# Design review: a nanobody against a Prevotella amnii protein

The target was the ISXO2-like transposase domain-containing protein from Prevotella amnii.

Target sequence: MIYYYYQNPNSITHKDIIDNKLIKSRFIYSINTYANAVKRVEGHIKYEAWALWKLYRCMFSVRYYAKGTKFENLVEIIIKQVHNKYWKKVKKNNNLSLTQKSFMYFFMSFPQFYKILLFIH

Starting nanobody, numbered sequentially along the chain: EVKLVESGGGLVQPGGSLRLSCAASGSVSKFYFIGWYRQTPGKQRDLVADILSSGDTDYGDSVKGRFTISRDNTKNTVYLQMNSLKPEDTAVYYCYGFYSIDDIYWGQGTQVTVSS

Here is the predicted structure of the unmutated complex.
């Protein structure tokens, strides 16, 4: 991994190392996991905020790793569906900061900047 | 709600063939992914094969070239044709479907045993 990275700097995305199984099992299925977490904590505003933030952060990662793969189009469909389902809850949740909500909005509005959001913790 | 029901498992000699079927109570073309995982005792479930909603297929490395996944949208059924079976293919085979972001379904599993 590190050796391949140093020999191929323009292919530094983890996508060249991460196979389709990993994209499905660790990233795409994780979207389902966090969406279910949002449902389980509904009505608990603080835990709901944490779960919504984690859900969107998961989508940041999945978009990044799916770019240029056979999953790219499906991932964009999933992200749109999740956003449409949960954005109203995001807007209503006062335990999500304005900064967090702005990043979530930016993520949906400007998918071409997908690499920038990987560094948000 | 969607149900997934597997059939076609059994005992087969090495080099033989089996065809698994997974009947879905909903449209198989609407799943993000639908296909098959397998599990041996004490191990994680491994991808065998699946079909994306686009129609693209994916296979586990150990079955590529020997197994073929297909779907019949009119019968809402996914098939796994397993050729050149080996003892290491012995496992419980689960149909699975990622139908929507909230809806992952698993079948009950069907045993495939390849014994010399």
């Amino acid at each position: 991994m590190i050796y391949y990275y140093y020999q191929n700097p323009n292919s530094i995305t983890h996508k060249d190392i991460i196979d389709n199984k990993l994209i499905k099992s660790r990233f795409i299925y994780s979207i389902n996991t966090y969406a279910n977490a949002v449902k389980r904590v509904e009505g608990h505003i603080k835990y709901e905020a944490w779960a919504l933030w984690k859900l969107y952060r998961c989508m940041f990662s999945v978009r990044y790793y799916a770019k240029g793969t056979k999953f790219e189009n499906l991932v964009e469909i999933i992200i749109k569906q999740v956003h449409n389902k949960y954005w109203k809850k995001v807007k209503k949740n006062n335990n999500l900061s304005l900064t967090q909500k702005s990043f979530m909005y930016f993520f949906m509005s400007f998918p071409q900047f997908y690499k920038i959001l990987l560094f948000i913790h | 709600e969607v149900k997934l029901v597997e059939s076609g498992g059994g005992l087969v000699q090495p080099g033989g063939s089996l065809r698994l079927s997974c009947a879905a109570s909903g449209s198989v073309s609407k799943f993000y992914f639908i296909g098959w995982y397998r599990q041996t005792p004490g191990k994680q479930r491994d991808l065998v094969a699946d079909i994306l909603s686009s129609g693209d297929t994916d296979y586990g490395d150990s079955v590529k070239g020997r197994f073929t996944i297909s779907r019949d949208n009119t019968k809402n059924t996914v098939y796994l044709q397993m050729n050149s079976l080996k003892p290491e293919d012995t496992a419980v085979y689960y149909c699975y479907g990622f139908y929507s972001i909230d809806d992952i379904y698993w079948g009950q599993g069907t045993q495939v045993t390849v014994s010399s």

All structures and binding effects described here were predicted by computation, and none was measured.

## 1. p.Phe98Trp

Were the binder to take on p.Phe98Trp, the predicted result would be improved binding. In CDR3, Phe98 had rested against target Ile28, Tyr29 and Asn32. The larger indole kept those neighbors and also reached target Ile78, probably filling the space between the helices better. Nearby, binder Ile101 picked up target Lys85, and binder Asp102 formed a salt bridge to target Lys39. This mutant became the working design.

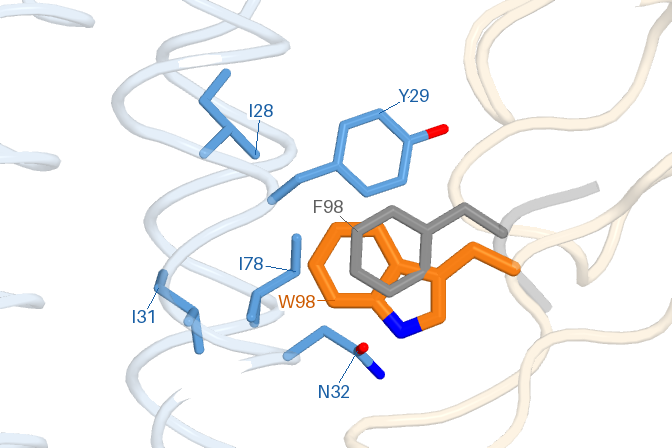
p.Phe98Trp, with the old side chain in gray, the new one in orange, and target Ile28, Tyr29, Ile31, Asn32 and Ile78 in blue. In every panel, a dashed line is a polar contact in that particular model; the description keeps to bonds found in a majority of the models.

## 2. p.Tyr32Leu

The p.Tyr32Leu mutant was predicted to bind less strongly than the working design. Leucine preserved this CDR1 position's packing with target Leu74 and Ile78 but gave up target Gln81, to which tyrosine had hydrogen-bonded. Among other shifts, binder Trp98 lost target Ile78 and binder Tyr96 lost its hydrogen bond to target Tyr29, so the cost may have extended into CDR3.

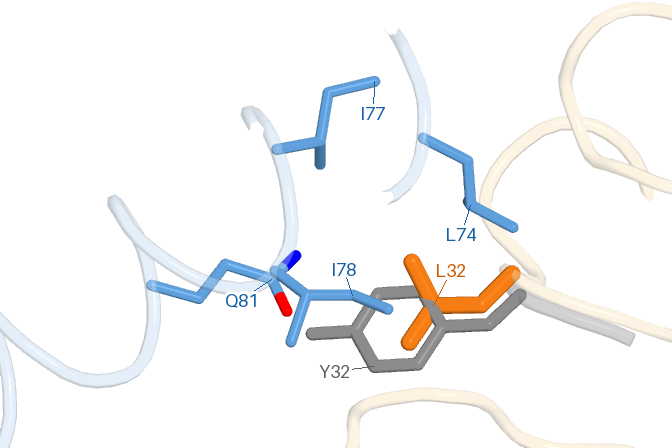
p.Tyr32Leu beside target Leu74, Ile77, Ile78 and Gln81.

## 3. p.Leu52Met

The p.Leu52Met mutation was evaluated for its effect on binding, and the prediction was strongly favorable. Leu52 in CDR2 had lain against target Phe71 and Leu74, and methionine extended that patch to target Lys70. Its longer, unbranched chain plausibly reached the hydrocarbon part of the lysine while still covering the hydrophobic surface. The mutation was carried forward.

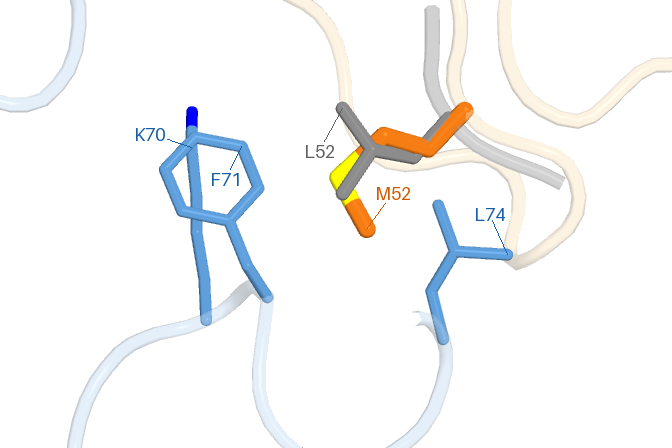
p.Leu52Met beside target Lys70, Phe71 and Leu74.

## 4. p.Trp98Asn

With p.Trp98Asn, the expected result was a large loss of binding. Tryptophan had spanned target Ile28, Tyr29, Asn32 and Ile78, whereas the mutant could not be placed reliably on the target. A small polar amide was probably unable to cover this largely nonpolar surface.

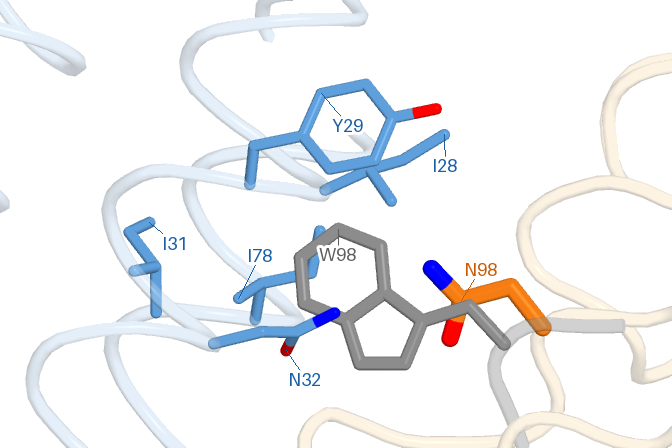
p.Trp98Asn with target Ile28, Tyr29, Ile31, Asn32 and Ile78.

## 5. p.Asp102His + p.Ile104His

The p.Asp102His + p.Ile104His mutant was predicted to bind more weakly. In CDR3, His102 stayed against target Lys39 and Lys85 and hydrogen-bonded to target Asn36 and Tyr86, but the aspartate's salt bridges were gone. His104 hydrogen-bonded to target Asn32 while giving up the isoleucine's packing with target Tyr29. Binder Trp98 also lost target Ile78, and the Ile101 backbone lost its bond to target Asn32. The new polar contacts apparently did not compensate, though neither mutation could be blamed alone.

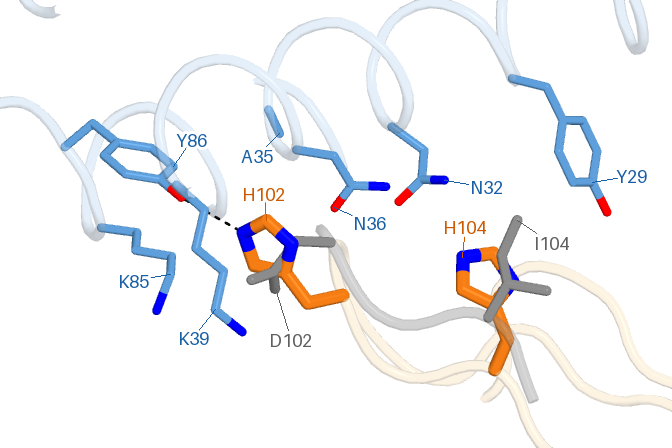
p.Asp102His + p.Ile104His among target Tyr29, Asn32, Asn36, Lys39, Lys85 and Tyr86.

## 6. p.Tyr32Asp + p.Tyr96Phe

When p.Tyr32Asp + p.Tyr96Phe was assessed, the computed effect on binding was strongly unfavorable. No dependable complex emerged. Aspartate would have put a charge where binder Tyr32 met target Leu74 and Ile78, and phenylalanine lacked the hydroxyl suited to the hydrogen bond between CDR3 Tyr96 and target Tyr29. Either could have contributed.

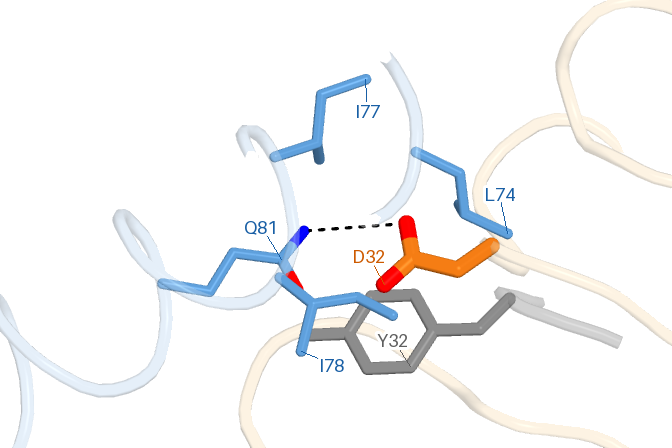
p.Tyr32Asp with target Leu74, Ile77, Ile78 and Gln81.

## 7. p.Tyr32Trp

Were the binder to carry p.Tyr32Trp, the modelled result would be a large loss of binding. Tryptophan retained the packing with target Leu74, Ile78 and Gln81, and even the hydrogen bond to Gln81, so the local contacts did not explain the drop. The bulkier ring may have displaced CDR3: binder Trp98 lost target Ile78, and binder Ile101 shifted toward target Ile31, losing its backbone bond to target Asn32.

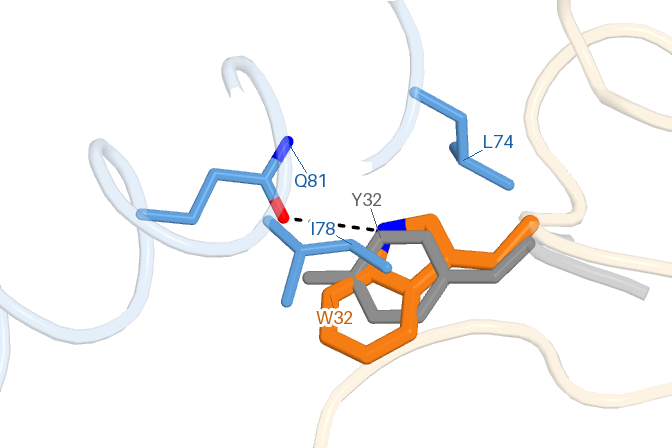
p.Tyr32Trp beside target Leu74, Ile78 and Gln81.

## 8. p.Phe31Tyr

The p.Phe31Tyr mutant was predicted to bind about as strongly as the working design. Neither ring made lasting contact with the target from this CDR1 position, which probably left the added hydroxyl with little to do. Binder Met52 lost its contact with target Lys70 at no evident cost. The working design kept Phe31.

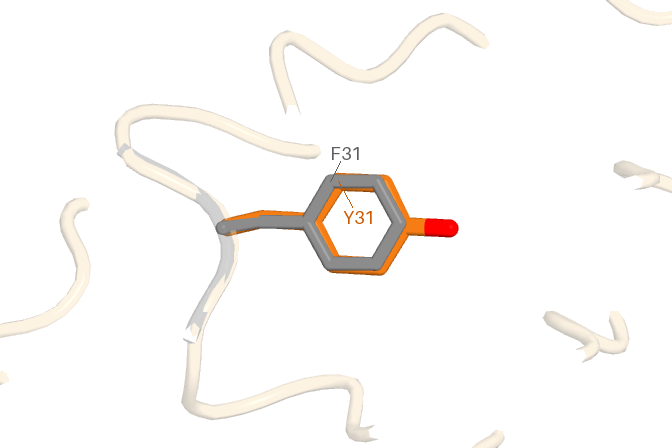
p.Phe31Tyr, with no target residue near enough to be drawn.

## 9. p.Asp58Trp + p.Ile101Arg

For p.Asp58Trp + p.Ile101Arg, the binding prediction was strongly unfavorable. Asp58 in CDR2 had formed salt bridges with target Lys24 and Lys70, while Ile101 in CDR3 had leaned on target Gln81, Val82 and Lys85. The mutant had no trustworthy bound arrangement. Removing an acid and adding a base plausibly suited this lysine-rich face poorly, but the effects were not separated.

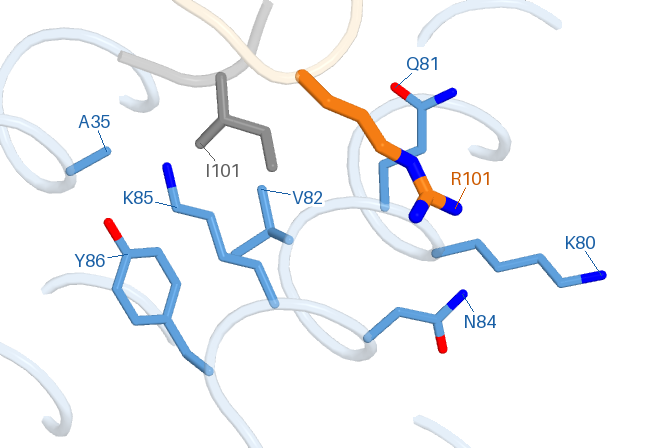
p.Ile101Arg, overlaid on the earlier design's pose, near target Gln81, Val82, Lys85 and Tyr86.

## 10. p.Asp103Pro

Introducing p.Asp103Pro was expected to cause a large loss of binding. Asp103 in CDR3 had only grazed target Asn32, and proline likewise only brushed target Asn32, Asn36 and Lys39. Its binder neighbor Asp102, however, lost packing with target Ala35 and the salt bridge to target Lys85, and its backbone hydrogen bond moved from target Asn36 to Asn32. Proline's constrained backbone probably reshaped the loop.

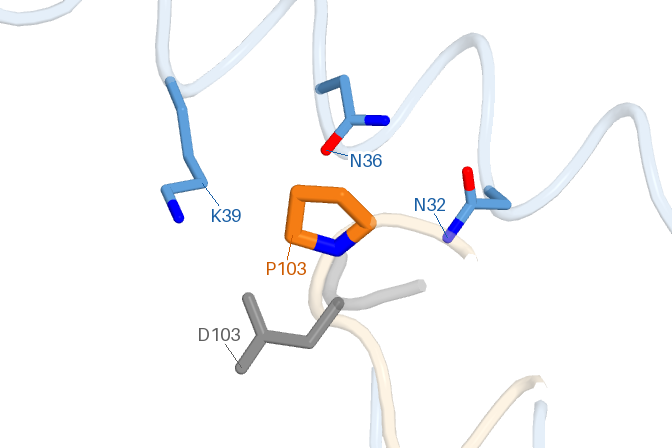
p.Asp103Pro near target Asn32, Asn36 and Lys39.

## 11. p.Met52Lys

The p.Met52Lys mutant was predicted to bind far less strongly, and its position on the target was uncertain. Lysine is long and flexible like methionine, but it would have brought a positive charge next to target Lys70 and onto hydrophobic target Phe71 and Leu74. Reach seemed useful here only with a nonpolar side chain.

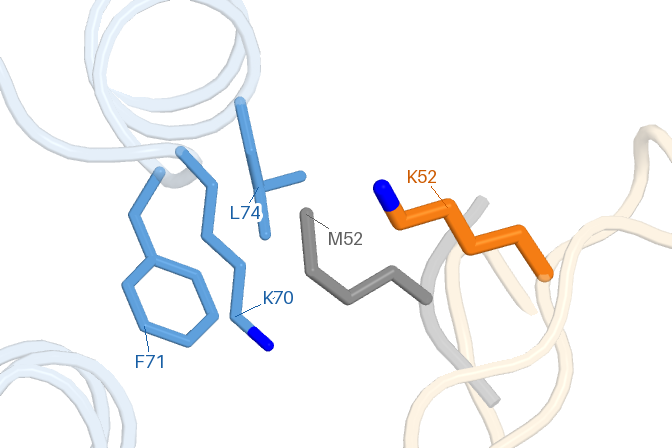
p.Met52Lys with target Lys70, Phe71 and Leu74.

## 12. p.Phe33Glu

The p.Phe33Glu mutation was evaluated, and its computed effect on binding was strongly unfavorable. Phe33 in CDR1 had sat among target Lys24, Tyr29, Phe71 and Leu74, and no credible complex was found with glutamate. Burying a carboxylate there probably cost more than any pairing with target Lys24 could return.

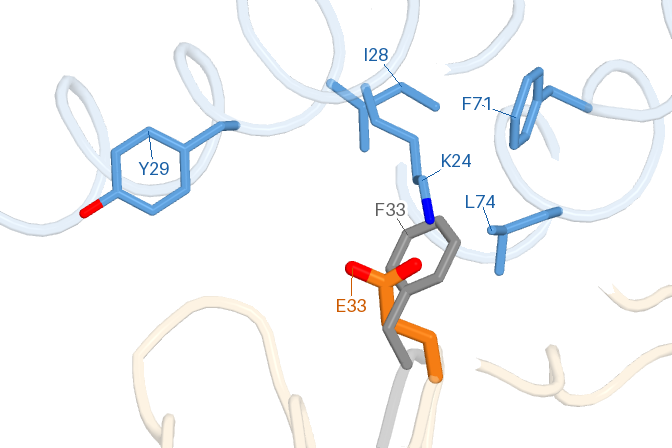
p.Phe33Glu with target Lys24, Ile28, Tyr29, Phe71 and Leu74.

## 13. p.Ile101Leu

Were the binder to take on p.Ile101Leu, the predicted result would be weaker binding. Leucine still met target Gln81, Val82 and Lys85, but the backbone hydrogen bond to target Asn32 disappeared, as did the salt bridge from binder Asp102 to target Lys85. Since the side chains are isomers, isoleucine's branching close to the backbone may have helped hold the loop in shape.

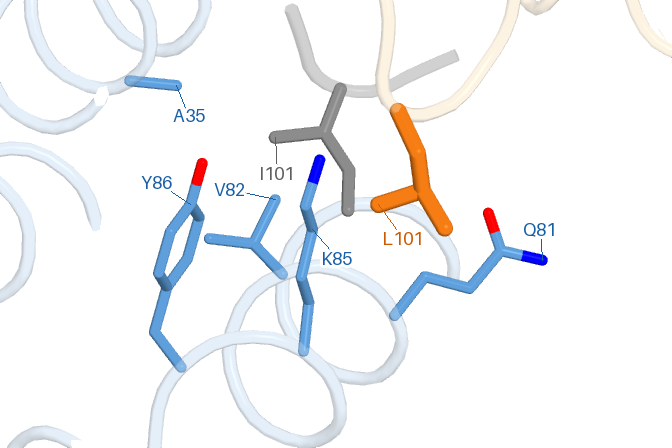
p.Ile101Leu beside target Ala35, Gln81, Val82, Lys85 and Tyr86.

## 14. p.Tyr96Asn + p.Asp102Gln

The p.Tyr96Asn + p.Asp102Gln mutant was predicted to bind more strongly. Asn96 only skimmed target Tyr29, where tyrosine had both packed and hydrogen-bonded. Gln102 exchanged the salt bridges to target Lys39 and Lys85 for hydrogen bonds to target Lys85, Tyr86 and the Ala35 backbone. It also lay against target Ala35 and Asn36, and its own backbone bonded to target Asn32 in place of Asn36.

The longer, neutral amide may have fitted this polar site better, although neither mutation was tested alone. Both entered the working design.

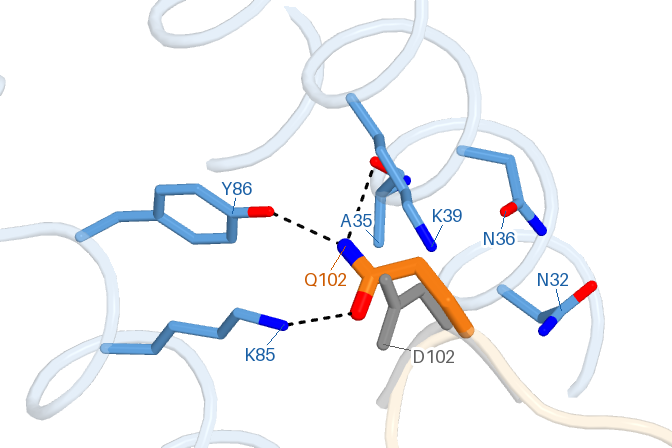
p.Asp102Gln among target Asn32, Ala35, Asn36, Lys39, Lys85 and Tyr86.

## 15. p.Tyr32Leu

When p.Tyr32Leu was evaluated in the updated working design, the binding prediction was strongly unfavorable. As in mutant 2, leucine held target Leu74 and Ile78 but lost target Gln81, and binder Trp98 slipped off target Ile78. Binder Phe33 also traded target Tyr29 for Ile28, and binder Ile101 left target Gln81. The repeat suggested that Tyr32 helped seat its neighbors as well as supplying a hydrogen bond.

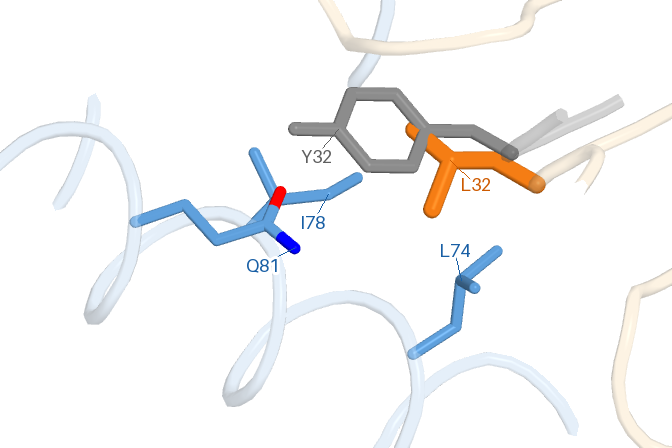
p.Tyr32Leu beside target Leu74, Ile78 and Gln81.

## 16. p.Asp50Gln + p.Trp98Ser

With p.Asp50Gln + p.Trp98Ser, the expected result was a large loss of binding, and no reliable placement was found. Glutamine removed the CDR2 charge that had paired with target Lys24, while serine removed the ring spanning target Ile28, Tyr29, Asn32 and Ile78. Mutant 4 suggested that shrinking position 98 could have been enough, leaving the importance of Asp50 unresolved.

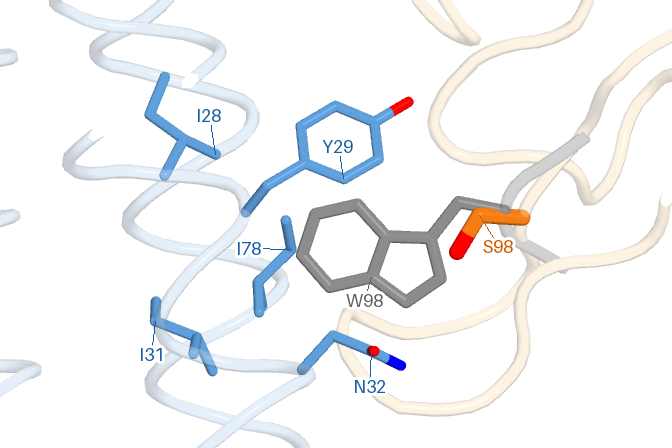
p.Trp98Ser, overlaid on the earlier design's pose, with target Ile28, Tyr29, Asn32 and Ile78.

## 17. p.Phe33Leu + p.Ile104Val

The p.Phe33Leu + p.Ile104Val mutant was predicted to bind far more weakly and gave no convincing complex. Both mutations kept hydrophobic character but trimmed the side chain, position 33 facing target Lys24, Tyr29, Phe71 and Leu74, and position 104 facing target Tyr29 and Asn32. Size or shape therefore seemed to matter at one or both sites.

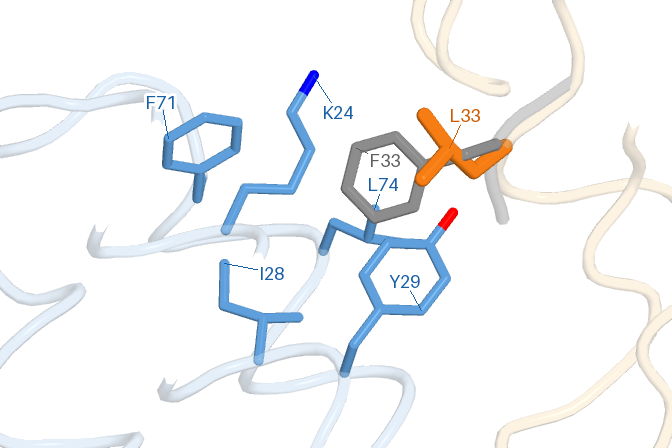
p.Phe33Leu, overlaid on the earlier design's pose, with target Lys24, Tyr29, Phe71 and Leu74.

## 18. p.Asp50Ala + p.Ile104Gln

For p.Asp50Ala + p.Ile104Gln, the modelled effect on binding was strongly unfavorable, with the bound arrangement left uncertain. Alanine could not keep the salt bridge to target Lys24, and glutamine put a polar group where isoleucine had covered target Tyr29 and Asn32. Lost charge pairing, poorer packing or both may have been responsible.

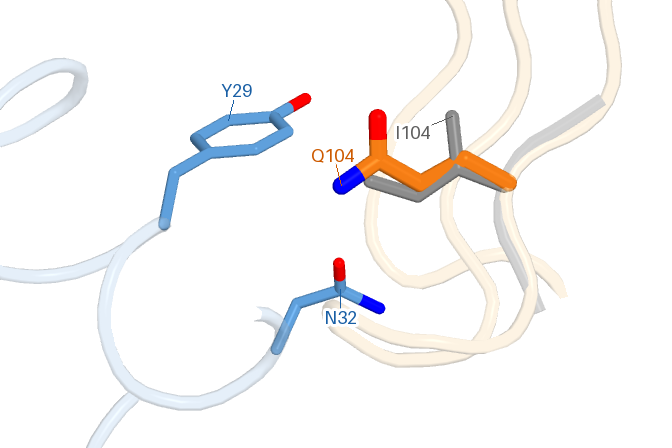
p.Ile104Gln, overlaid on the earlier design's pose, with target Tyr29 and Asn32.

## 19. p.Thr57Ser

Were the binder to carry p.Thr57Ser, the predicted result would be essentially unchanged binding. This CDR2 residue hydrogen-bonded to target Lys70 through its backbone, and serine did the same, so threonine's methyl group appeared dispensable. The working design kept Thr57.

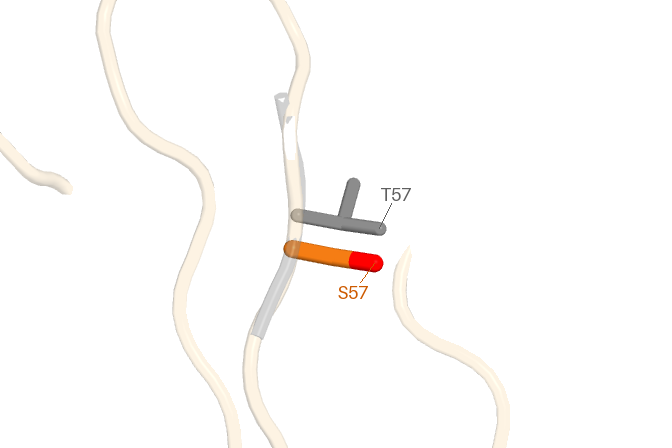
p.Thr57Ser, with no target residue near enough to be drawn.

## The final design and what the target wanted

The best design was mutant 14, which carried p.Leu52Met + p.Tyr96Asn + p.Phe98Trp + p.Asp102Gln. It was predicted to bind far better than the starting nanobody, and its interface was modelled with confidence.

Final sequence: EVKLVESGGGLVQPGGSLRLSCAASGSVSKFYFIGWYRQTPGKQRDLVADIMSSGDTDYGDSVKGRFTISRDNTKNTVYLQMNSLKPEDTAVYYCNGWYSIQDIYWGQGTQVTVSS

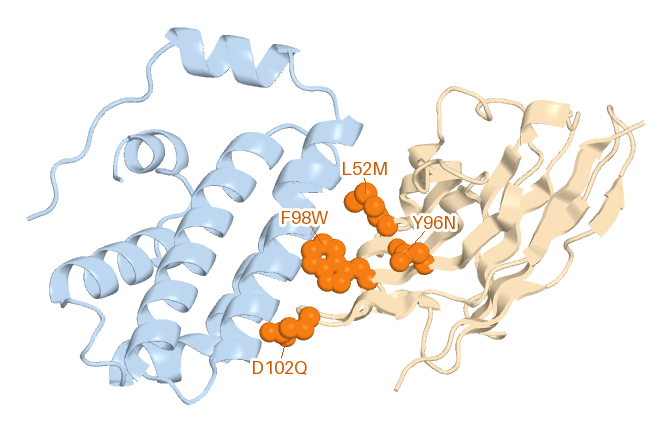
The whole final complex, with the target in pale blue, the binder in pale orange and the side chains that differ from the start as orange spheres.

The predictions favored close-fitting hydrophobic cover over target Ile28, Tyr29, Phe71, Leu74 and Ile78. On the binder, that meant tryptophan at 98, methionine at 52, phenylalanine at 33 and tyrosine at 32, where neither leucine nor tryptophan could substitute. Isoleucine was preferred to leucine at 101 and seemed worth keeping at 104, although that position was only changed in pairs.

Around this core, the favored designs offered partners to the target's lysines. Binder Asp50 paired with target Lys24 and binder Asp58 with target Lys24 and Lys70, though neither acid was tested alone. Binder Gln102, favored together with Asn96, supplied hydrogen bonds around target Lys85 and Tyr86. In the framework, Asp61 paired with target Lys21 while Lys64 placed a like charge close to it, and both went untested.

Conservative changes at binder positions 31 and 57 made little difference. The predictions argued against charges in the hydrophobic core, small polar residues at 98 and proline at 103.